Substitutions in a minibinder against a KaiC-like domain-containing protein

The target was a KaiC-like domain-containing protein, with the sequence: MIKMTGALRHGMDYELAIEGTPDAVPGGTVALLIHPSTGATDRMDTDFLKADTDHFLVVSTRTTAREVTQKLEYYDVDEDRAEILDTLSVEHGYSRRAASHIRYVSRPGDVDGILASIDEFLTDTDGKRRVSFDSLTELAYYADEHQALDALQRLRGIVERHDATALVHVSAEVHDEDALSRFRDAGDLVVELDADGTVRTDR

The starting minibinder had the sequence: NIIEKLRRMMRNGSDPRDILLLMRRYARKEAGNKEFLREMLKILKEILENDPDTGSFDPLYKDLFEELAERIRR

Structure prediction before any mutation:
């Protein structure tokens, strides 16, 4: 539930830039993007990152920093504001780039390391900050669903403390309804993408 | 009817990583059902054939293949 009172709106307001979402959400909002396994989410994700953003962090358990960079270039996203958390290259022995905007953790299941890196990014930057997390579903695979739910709850605390916002990807078809219900309850805003591309927003 | 769901996901262009995650969950639920596990292995091979670059590169494909093969041999 989003709390919308004048006395509690001292923080930043964020536009999510996703059709069907509120025109503005308060800083601290973690939005879940629940999508089908056929869902093409790259444009939605990059539109979220481009919208009135001073600094953003892309966390991917699906792709390396190189692949993230290629996506940002393809969608014409301002890379000067981009930081990337690569969760794959260390564990798989891929070449790592010596770049100040790329952070590494040992493996995609390193929940504590991932959250610490997000917290460090938000501590090191100011202004409007956005985090894209793709995906909570794969975090649940690499760790487990209990640890993924804990991570989502801890992420909410981090994002709230820093007056930032985050978009967290969940693949609906991989989880049973009990797990999806628990994830929905832990997010501040739920954005549902249907197989036909229709977007619905619940909170 | 998970086999039919997996086949549908393959036909409709679902992300192969999501297919693999589902296959792993059900392979563990049906660990004693060798006929089911052989069907899973057949689907896994089809995924690798249809996407050889990503499949051969991603450890999830390899780990699941070895898990299925081991359970079938038992």
């Amino acid at each position: 539930m989003i709390k919308m009172t004048g006395a509690l709106r001292h923080g930043m307001d964020y536009e999510l830039a996703i059709e069907g979402t509120p025109d503005a959400v308060p800083g601290g909002t973690v939005a879940l993007l629940i999508h089908p396994s056929t869902g093409a989410t790259d444009r939605m994700d990059t539109d979220f990152l481009k919208a009135d953003t001073d600094h953003f962090l892309v966390v991917s358990t699906r792709t390396t920093a190189r692949e993230v960079t290629q996506k940002l270039e393809y969608y014409d996203v301002d890379e000067d504001r981009a930081e990337i958390l690569d969760t794959l290259s260390v564990e798989h022995g891929y070449s790592r780039r010596a770049a100040s905007h790329i952070r590494y953790v040992s493996r995609p299941g390193d929940v504590d390391g991932i959250l610490a890196s997000i917290d460090e990014f938000l501590t090191d930057t100011d202004g409007k900050r956005r985090v894209s997390f793709d995906s909570l579903t794969e975090l649940a695979y690499y760790a487990d669903e209990h640890q993924a739910l804990d991570a989502l709850q801890r992420l909410r605390g981090i994002v709230e403390r820093h007056d930032a916002t985050a978009l967290v990807h969940v693949s609906a078809e991989v989880h049973d309804e009990d797990a999806l219900s628990r994830f929905r309850d832990a997010g501040d805003l739920v954005v549902e993408l249907d197989a036909d591309g229709t977007v619905r927003t619940d909170r | 009817n998970i086999i039919e769901k997996l086949r549908r996901m393959m036909r409709n262009g679902s992300d192969p990583r999501d297919i693999l995650l589902l296959m792993r969950r059900y392979a563990r639920k049906e660990a004693g059902n060798k006929e089911f596990l052989r069907e899973m292995l057949k689907i896994l091979k089809e995924i690798l054939e249809n996407d050889p670059d990503t499949g051969s590169f991603d450890p999830l494909y390899k780990d699941l293949f070895e898990e299925l093969a081991e359970r079938i041999r038992r």

All structures and outcomes described here were computed rather than measured.

The first design combined L22A and R25Q, which together were predicted to be neutral for binding to the target. In the binder's second helix, alanine still rested against target V174, as leucine had. Q25 gave up the arginine's hydrogen bond to the V174 backbone, but bonded to the backbone of target A140 and packed against E145, which may have compensated. The starting design was retained.

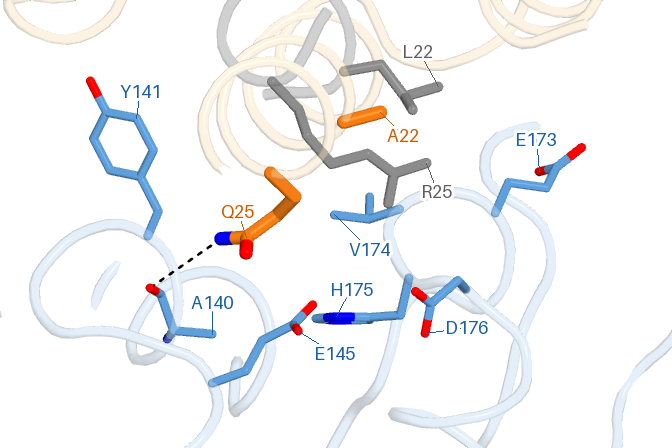
L22A and R25Q near target A140, E145 and V174, with old side chains in gray, new ones in orange and target residues in blue. Each close-up shows one of several predicted models, with close polar atoms joined by dashes; the description keeps to bonds found in a majority of the models.

Next to the starting design, the G13S/L22Y variant was predicted to bind worse. Loop residue 13 only grazed target T38, whether glycine or serine, and the larger Y22 found no partner beyond target V174. Binder R28 gained a hydrogen bond to the target Y141 backbone, but N12 lost its packing against T38. Serine, being less flexible than glycine, may have altered the loop.

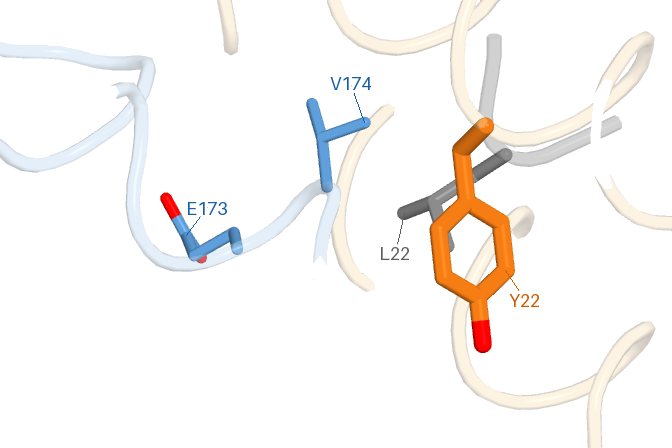
L22Y beside target E173 and V174.

S14N with F57Y appeared to hurt predicted binding severely. In the binder's first loop, N14 extended the serine's contact with target S37 to T38, while binder N12 lost T38 and L22 lost target V174. In the fourth helix, Y57 no longer made the phenylalanine's faint contact with target Y94. The longer residue 14 may have displaced its neighbors, although the two effects were not separated.

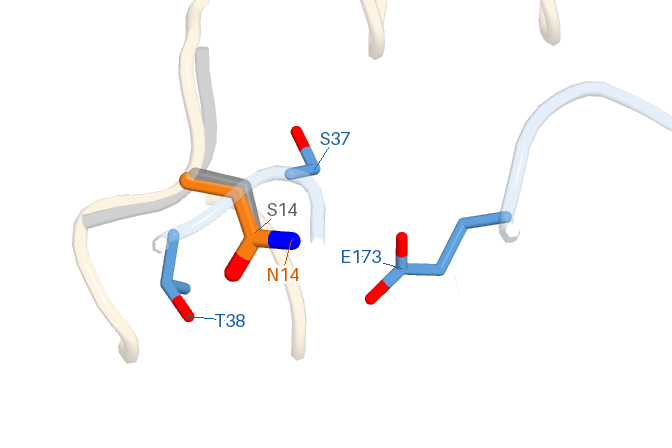
S14N near target S37 and T38.

For binding to the target, R17H with L22Y was predicted to be detrimental. R17, in the second helix, had formed a salt bridge with target E138 and a hydrogen bond with Y142, despite lying near the like-charged target R62. The shorter, largely uncharged histidine packed against R62 and hydrogen-bonded to E138, but lost the salt bridge and the bond to Y142. Y22 again met only V174, and binder N12 and R25 lost their target contacts.

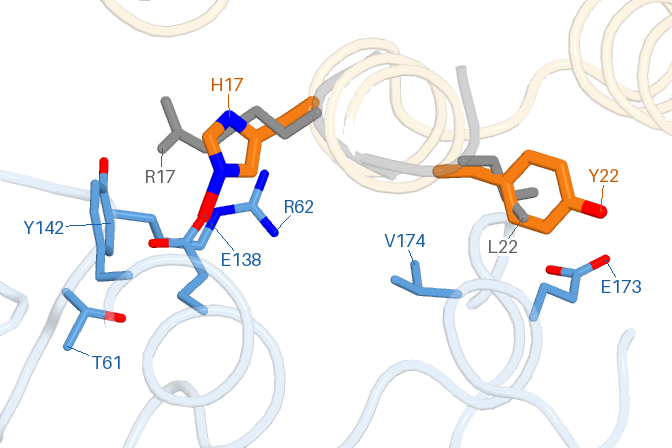
R17H and L22Y with target R62, E138, Y142 and V174.

Relative to the starting design, the S14L/D18L variant was expected to bind far worse. S14 had lain against target S37, and D18, in the second helix, had hydrogen-bonded to target S37 and S171. The variant could not be placed reliably on the target, so its contacts were unknown. A leucine side chain cannot form hydrogen bonds and plausibly suited this hydroxyl-lined patch poorly.

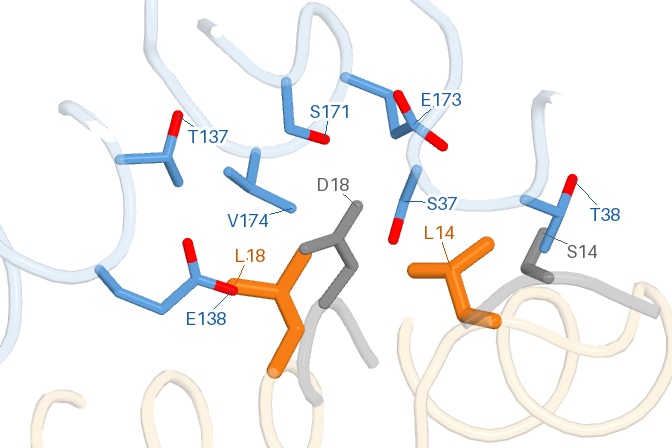
S14L and D18L near target S37, T38 and S171.

M40L with P59L appeared to help predicted binding. In the fourth helix, proline had packed against target H92, whereas leucine reached both E91 and H92. Residue 40, in the third helix, made no persistent target contact in either form. Binder R17 exchanged its salt bridge with target E138 for a hydrogen bond to the R62 backbone. Broader packing by L59 was a plausible cause, though an indirect contribution from L40 could not be excluded. Both substitutions were carried forward in the new best design so far.

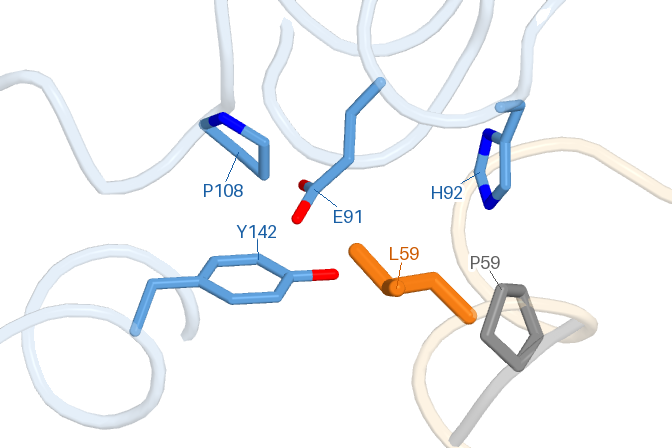
P59L beside target E91 and H92.

For binding, G55P with S56N was predicted to be neutral. In the loop before the fourth helix, G55 had made a backbone hydrogen bond to target E67. Proline, which lacks a backbone NH, instead packed against target T63 and E67. N56 kept the serine's packing against target R62 and L88 and added T63, but lost its hydrogen bonds to the R62 backbone and E138. New packing may have offset the lost bonds, and the pair was not adopted.

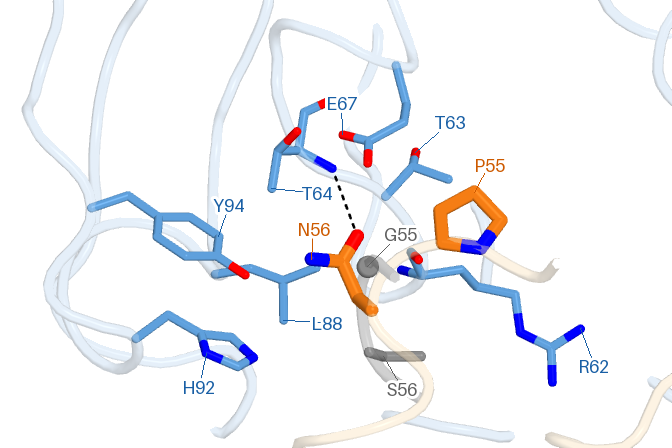
G55P and S56N with target R62, T63, E67 and L88.

Next to the best design so far, the S14N/R17E variant was predicted to bind far worse. No dependable binding mode emerged to compare with the earlier contacts of S14 with target S37 and of R17 with target R62. Glutamate might have complemented R62, but it also brought negative charge near target E138. S14N had already featured in another large decline, so the charge reversal could not be blamed alone.

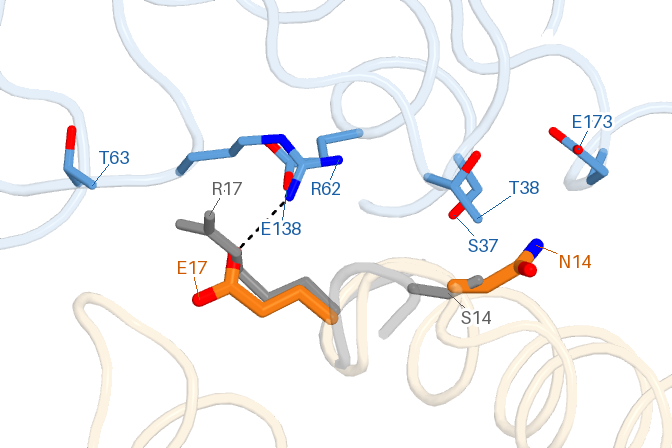
S14N and R17E near target S37, T38, R62 and E138.

S56E with L59M seemed to weaken predicted binding. E56 lost all of the serine's interactions with target R62, L88 and E138 and merely brushed Y94. M59 kept target H92 but not E91, and binder L21 lost target V174. A long acidic side chain was probably ill suited to a position beside E138.

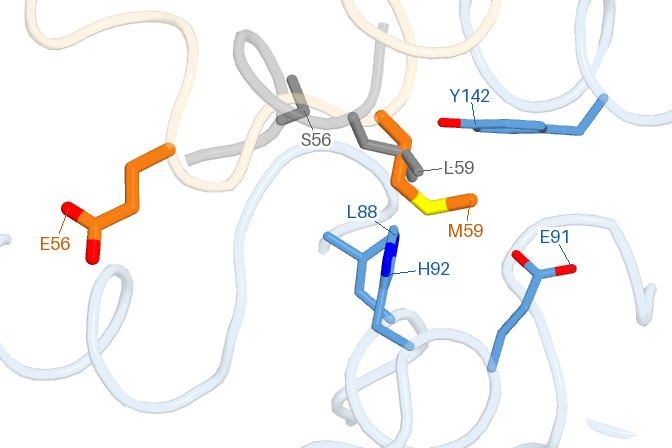
S56E and L59M near target L88, E91 and H92, with the old binder superimposed on the new pose.

For binding, D15E with D18E was predicted to be strongly detrimental. Both substitutions preserved charge while adding a methylene group. In the first loop, E15 retained the backbone hydrogen bond with target S37 and the salt bridge with R62. E18 still bonded to target S171, but lost the aspartate's hydrogen bond to S37, salt bridge with R62 and packing against V174. New polar contacts from binder S14 and R17 did not make up the difference, suggesting that length mattered as well as charge.

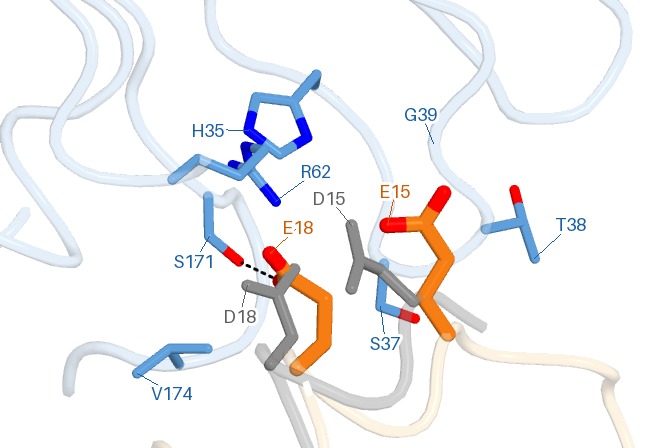
D15E and D18E with target S37, R62, S171 and V174.

Compared with the best design so far, the G13F/L22F variant was expected to bind far worse. Neither ring gained a real foothold: F13 only skimmed target T38, and F22, like the leucine in this complex, only skimmed E173 and V174. Binder R25 traded its bond to the V174 backbone for salt bridges with target E145 and D176, while N12 again lost T38. These shifts did not clearly explain so large a decline.

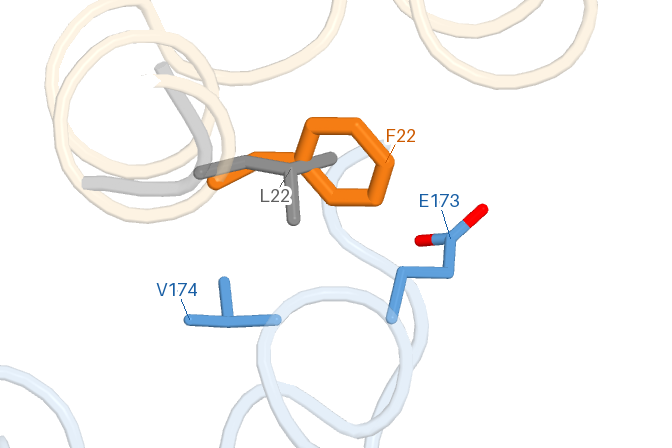
L22F beside target E173 and V174.

R24K with S56N appeared to improve predicted binding. In the second helix, K24 kept the arginine's packing against target Y141 and added a hydrogen bond to it, as did binder D63. N56 preserved the serine's interactions with target R62, L88 and E138 and gained a hydrogen bond to the T61 backbone. Binder K5 also gained packing against target E173. Unlike the G55P/S56N design, this one kept the loop's hydrogen bonds, perhaps because G55 remained. Neither substitution was tested alone, and both entered the new best design so far.

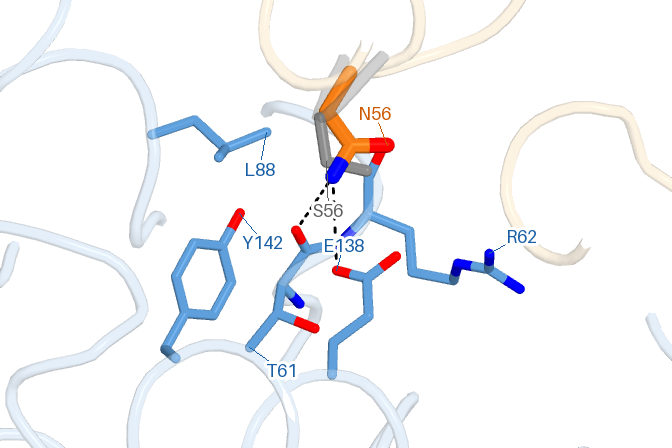
S56N with target T61, R62, L88 and E138.

For binding, M9R with D18Y was predicted to be strongly detrimental. In the first helix, R9 replaced the methionine's packing against target E173 with a salt bridge, while binder K5 lost its contacts with E173. Y18 hydrogen-bonded to target H35 and R62 and packed widely, but forfeited the aspartate's bonds to S37 and S171 and its salt bridge with R62. Bulk apparently could not replace that polar network.

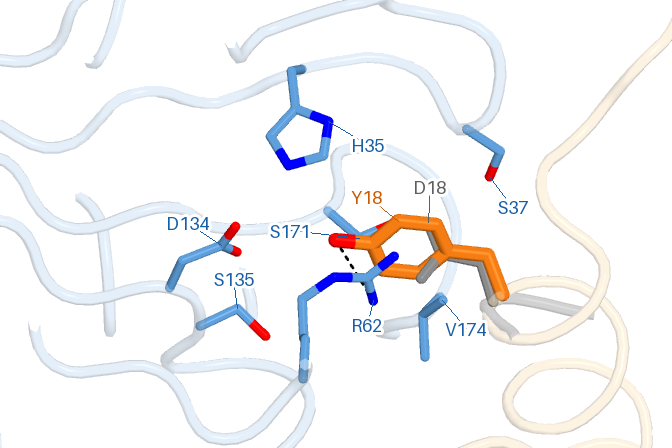
D18Y among target H35, S37, R62 and S171.

Next to the best design so far, the S14A/R17H variant was predicted to bind worse. Alanine lay against target S37 just as serine had. H17 still packed against target R62 but lost the arginine's hydrogen bond to its backbone. Binder D18 also lost its salt bridge with R62, suggesting that residue 17 helped to organize the neighboring contacts.

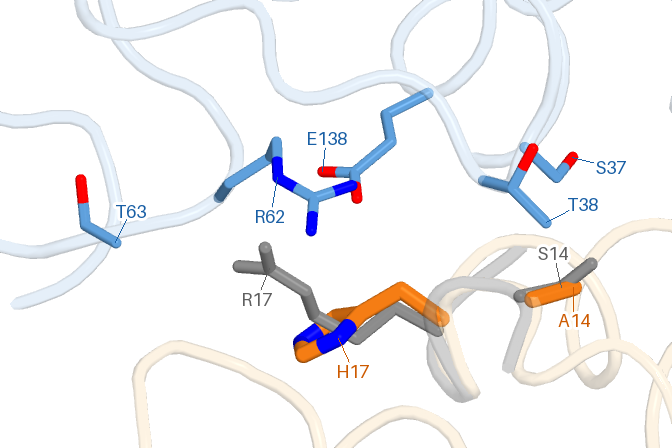
S14A and R17H near target S37 and R62.

R17H with L21F seemed to hurt predicted binding greatly. H17 moved from target R62 to E138. In the second helix, F21 kept the leucine's packing against target Y141 and V174 and reached T137, A140 and H175, but left E138. Binder D18 lost its salt bridge with R62, and N56 no longer packed against R62. Wider aromatic packing thus seemed insufficient to offset a weakened hold on that arginine.

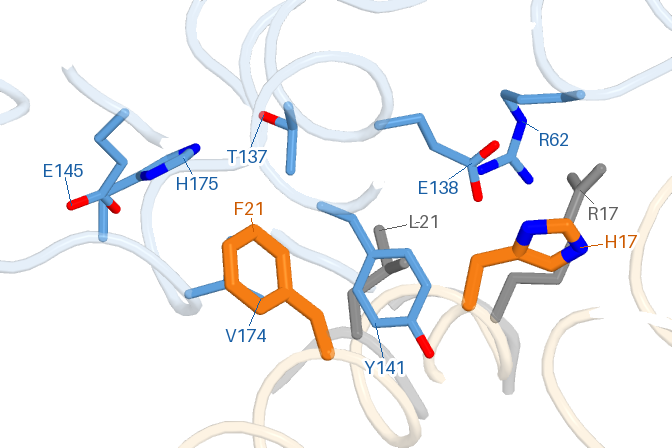
R17H and L21F with target R62, T137, E138, Y141, V174 and H175.

For binding, S14A with E70G was predicted to be neutral. A14 again preserved the contact with target S37, and residue 70, in the fourth helix, had no lasting target contact before or after. The serine hydroxyl therefore seemed dispensable, pointing to R17H as the likelier liability in the S14A/R17H design. The best design so far was unchanged.

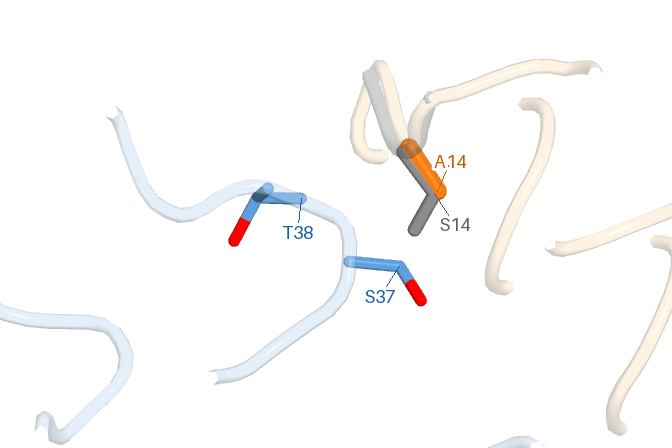
S14A beside target S37 and T38.

Relative to the best design so far, the R17Q/D18N variant was expected to bind far worse. Q17 lost the arginine's hold on target R62, making only glancing contact with R62 and E138. N18 kept the hydrogen bonds to target S37 and S171 but, being uncharged, lost the salt bridge with R62. Binder N56 also lost its R62 packing and its bond to E138. Preserving the shape of residue 18 was apparently not enough when both charges were removed.

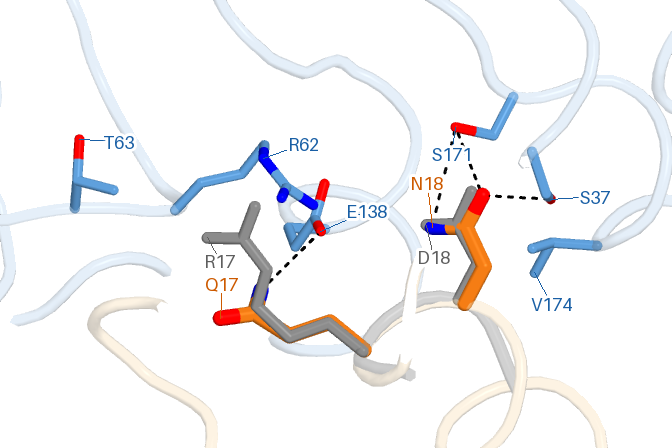
R17Q and D18N with target S37, R62, E138 and S171.

D15E with L22V appeared to weaken predicted binding. E15 kept the backbone hydrogen bond with target S37 but this time lost the salt bridge with R62, and binder R17 lost its bond to the R62 backbone. Valine still packed against target V174, so the disturbance around R62 was the more evident explanation.

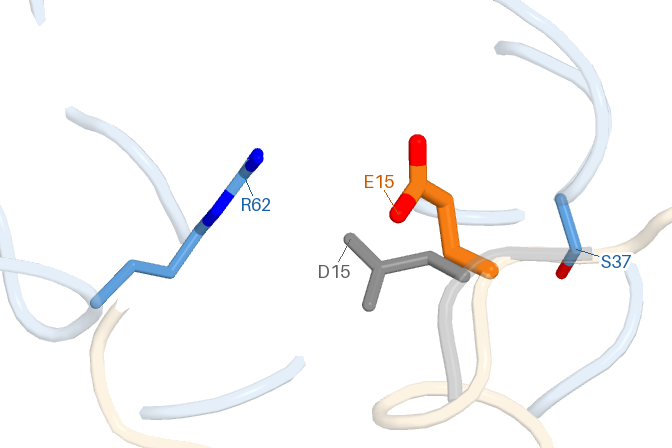
D15E beside target S37 and R62.

The best design overall carried R24K, M40L, S56N and P59L. It was predicted to bind far better than the starting design, with a confidently modelled interface, and had the sequence: NIIEKLRRMMRNGSDPRDILLLMKRYARKEAGNKEFLRELLKILKEILENDPDTGNFDLLYKDLFEELAERIRR

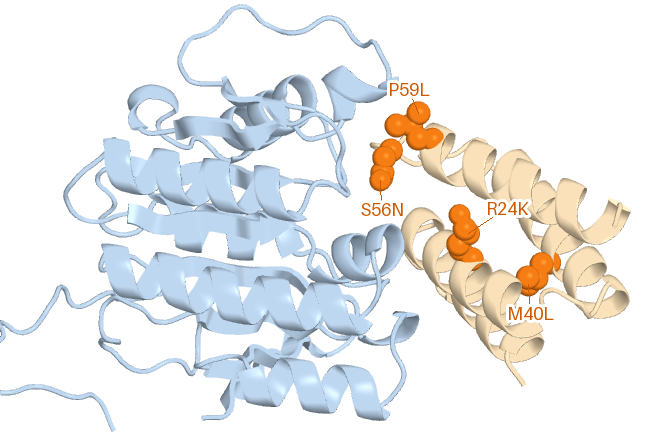
The final complex, with the target in pale blue, the binder in pale orange and the side chains changed by R24K, M40L, S56N and P59L as orange spheres.

Although substitutions were tested only in pairs, the predictions favored a polar core of binder D15, R17 and D18 around target S37, R62 and S171, with short acidic side chains at 15 and 18 and arginine at 17. They favored flanking it with L21 against target Y141 and V174, K24 bonded to Y141, and L59 against H92, while K5 and M9 met target E173. In the binder's loops, they favored glycine at 13, a small residue at 14, and G55 followed by a compact polar residue, asparagine in the best design, able to bond to the target R62 backbone and E138. The changes to avoid, as judged by predicted binding, were replacing D15, R17 or D18, enlarging residue 14, placing glutamate at 56, and introducing aromatic rings at 13, 21 or 22.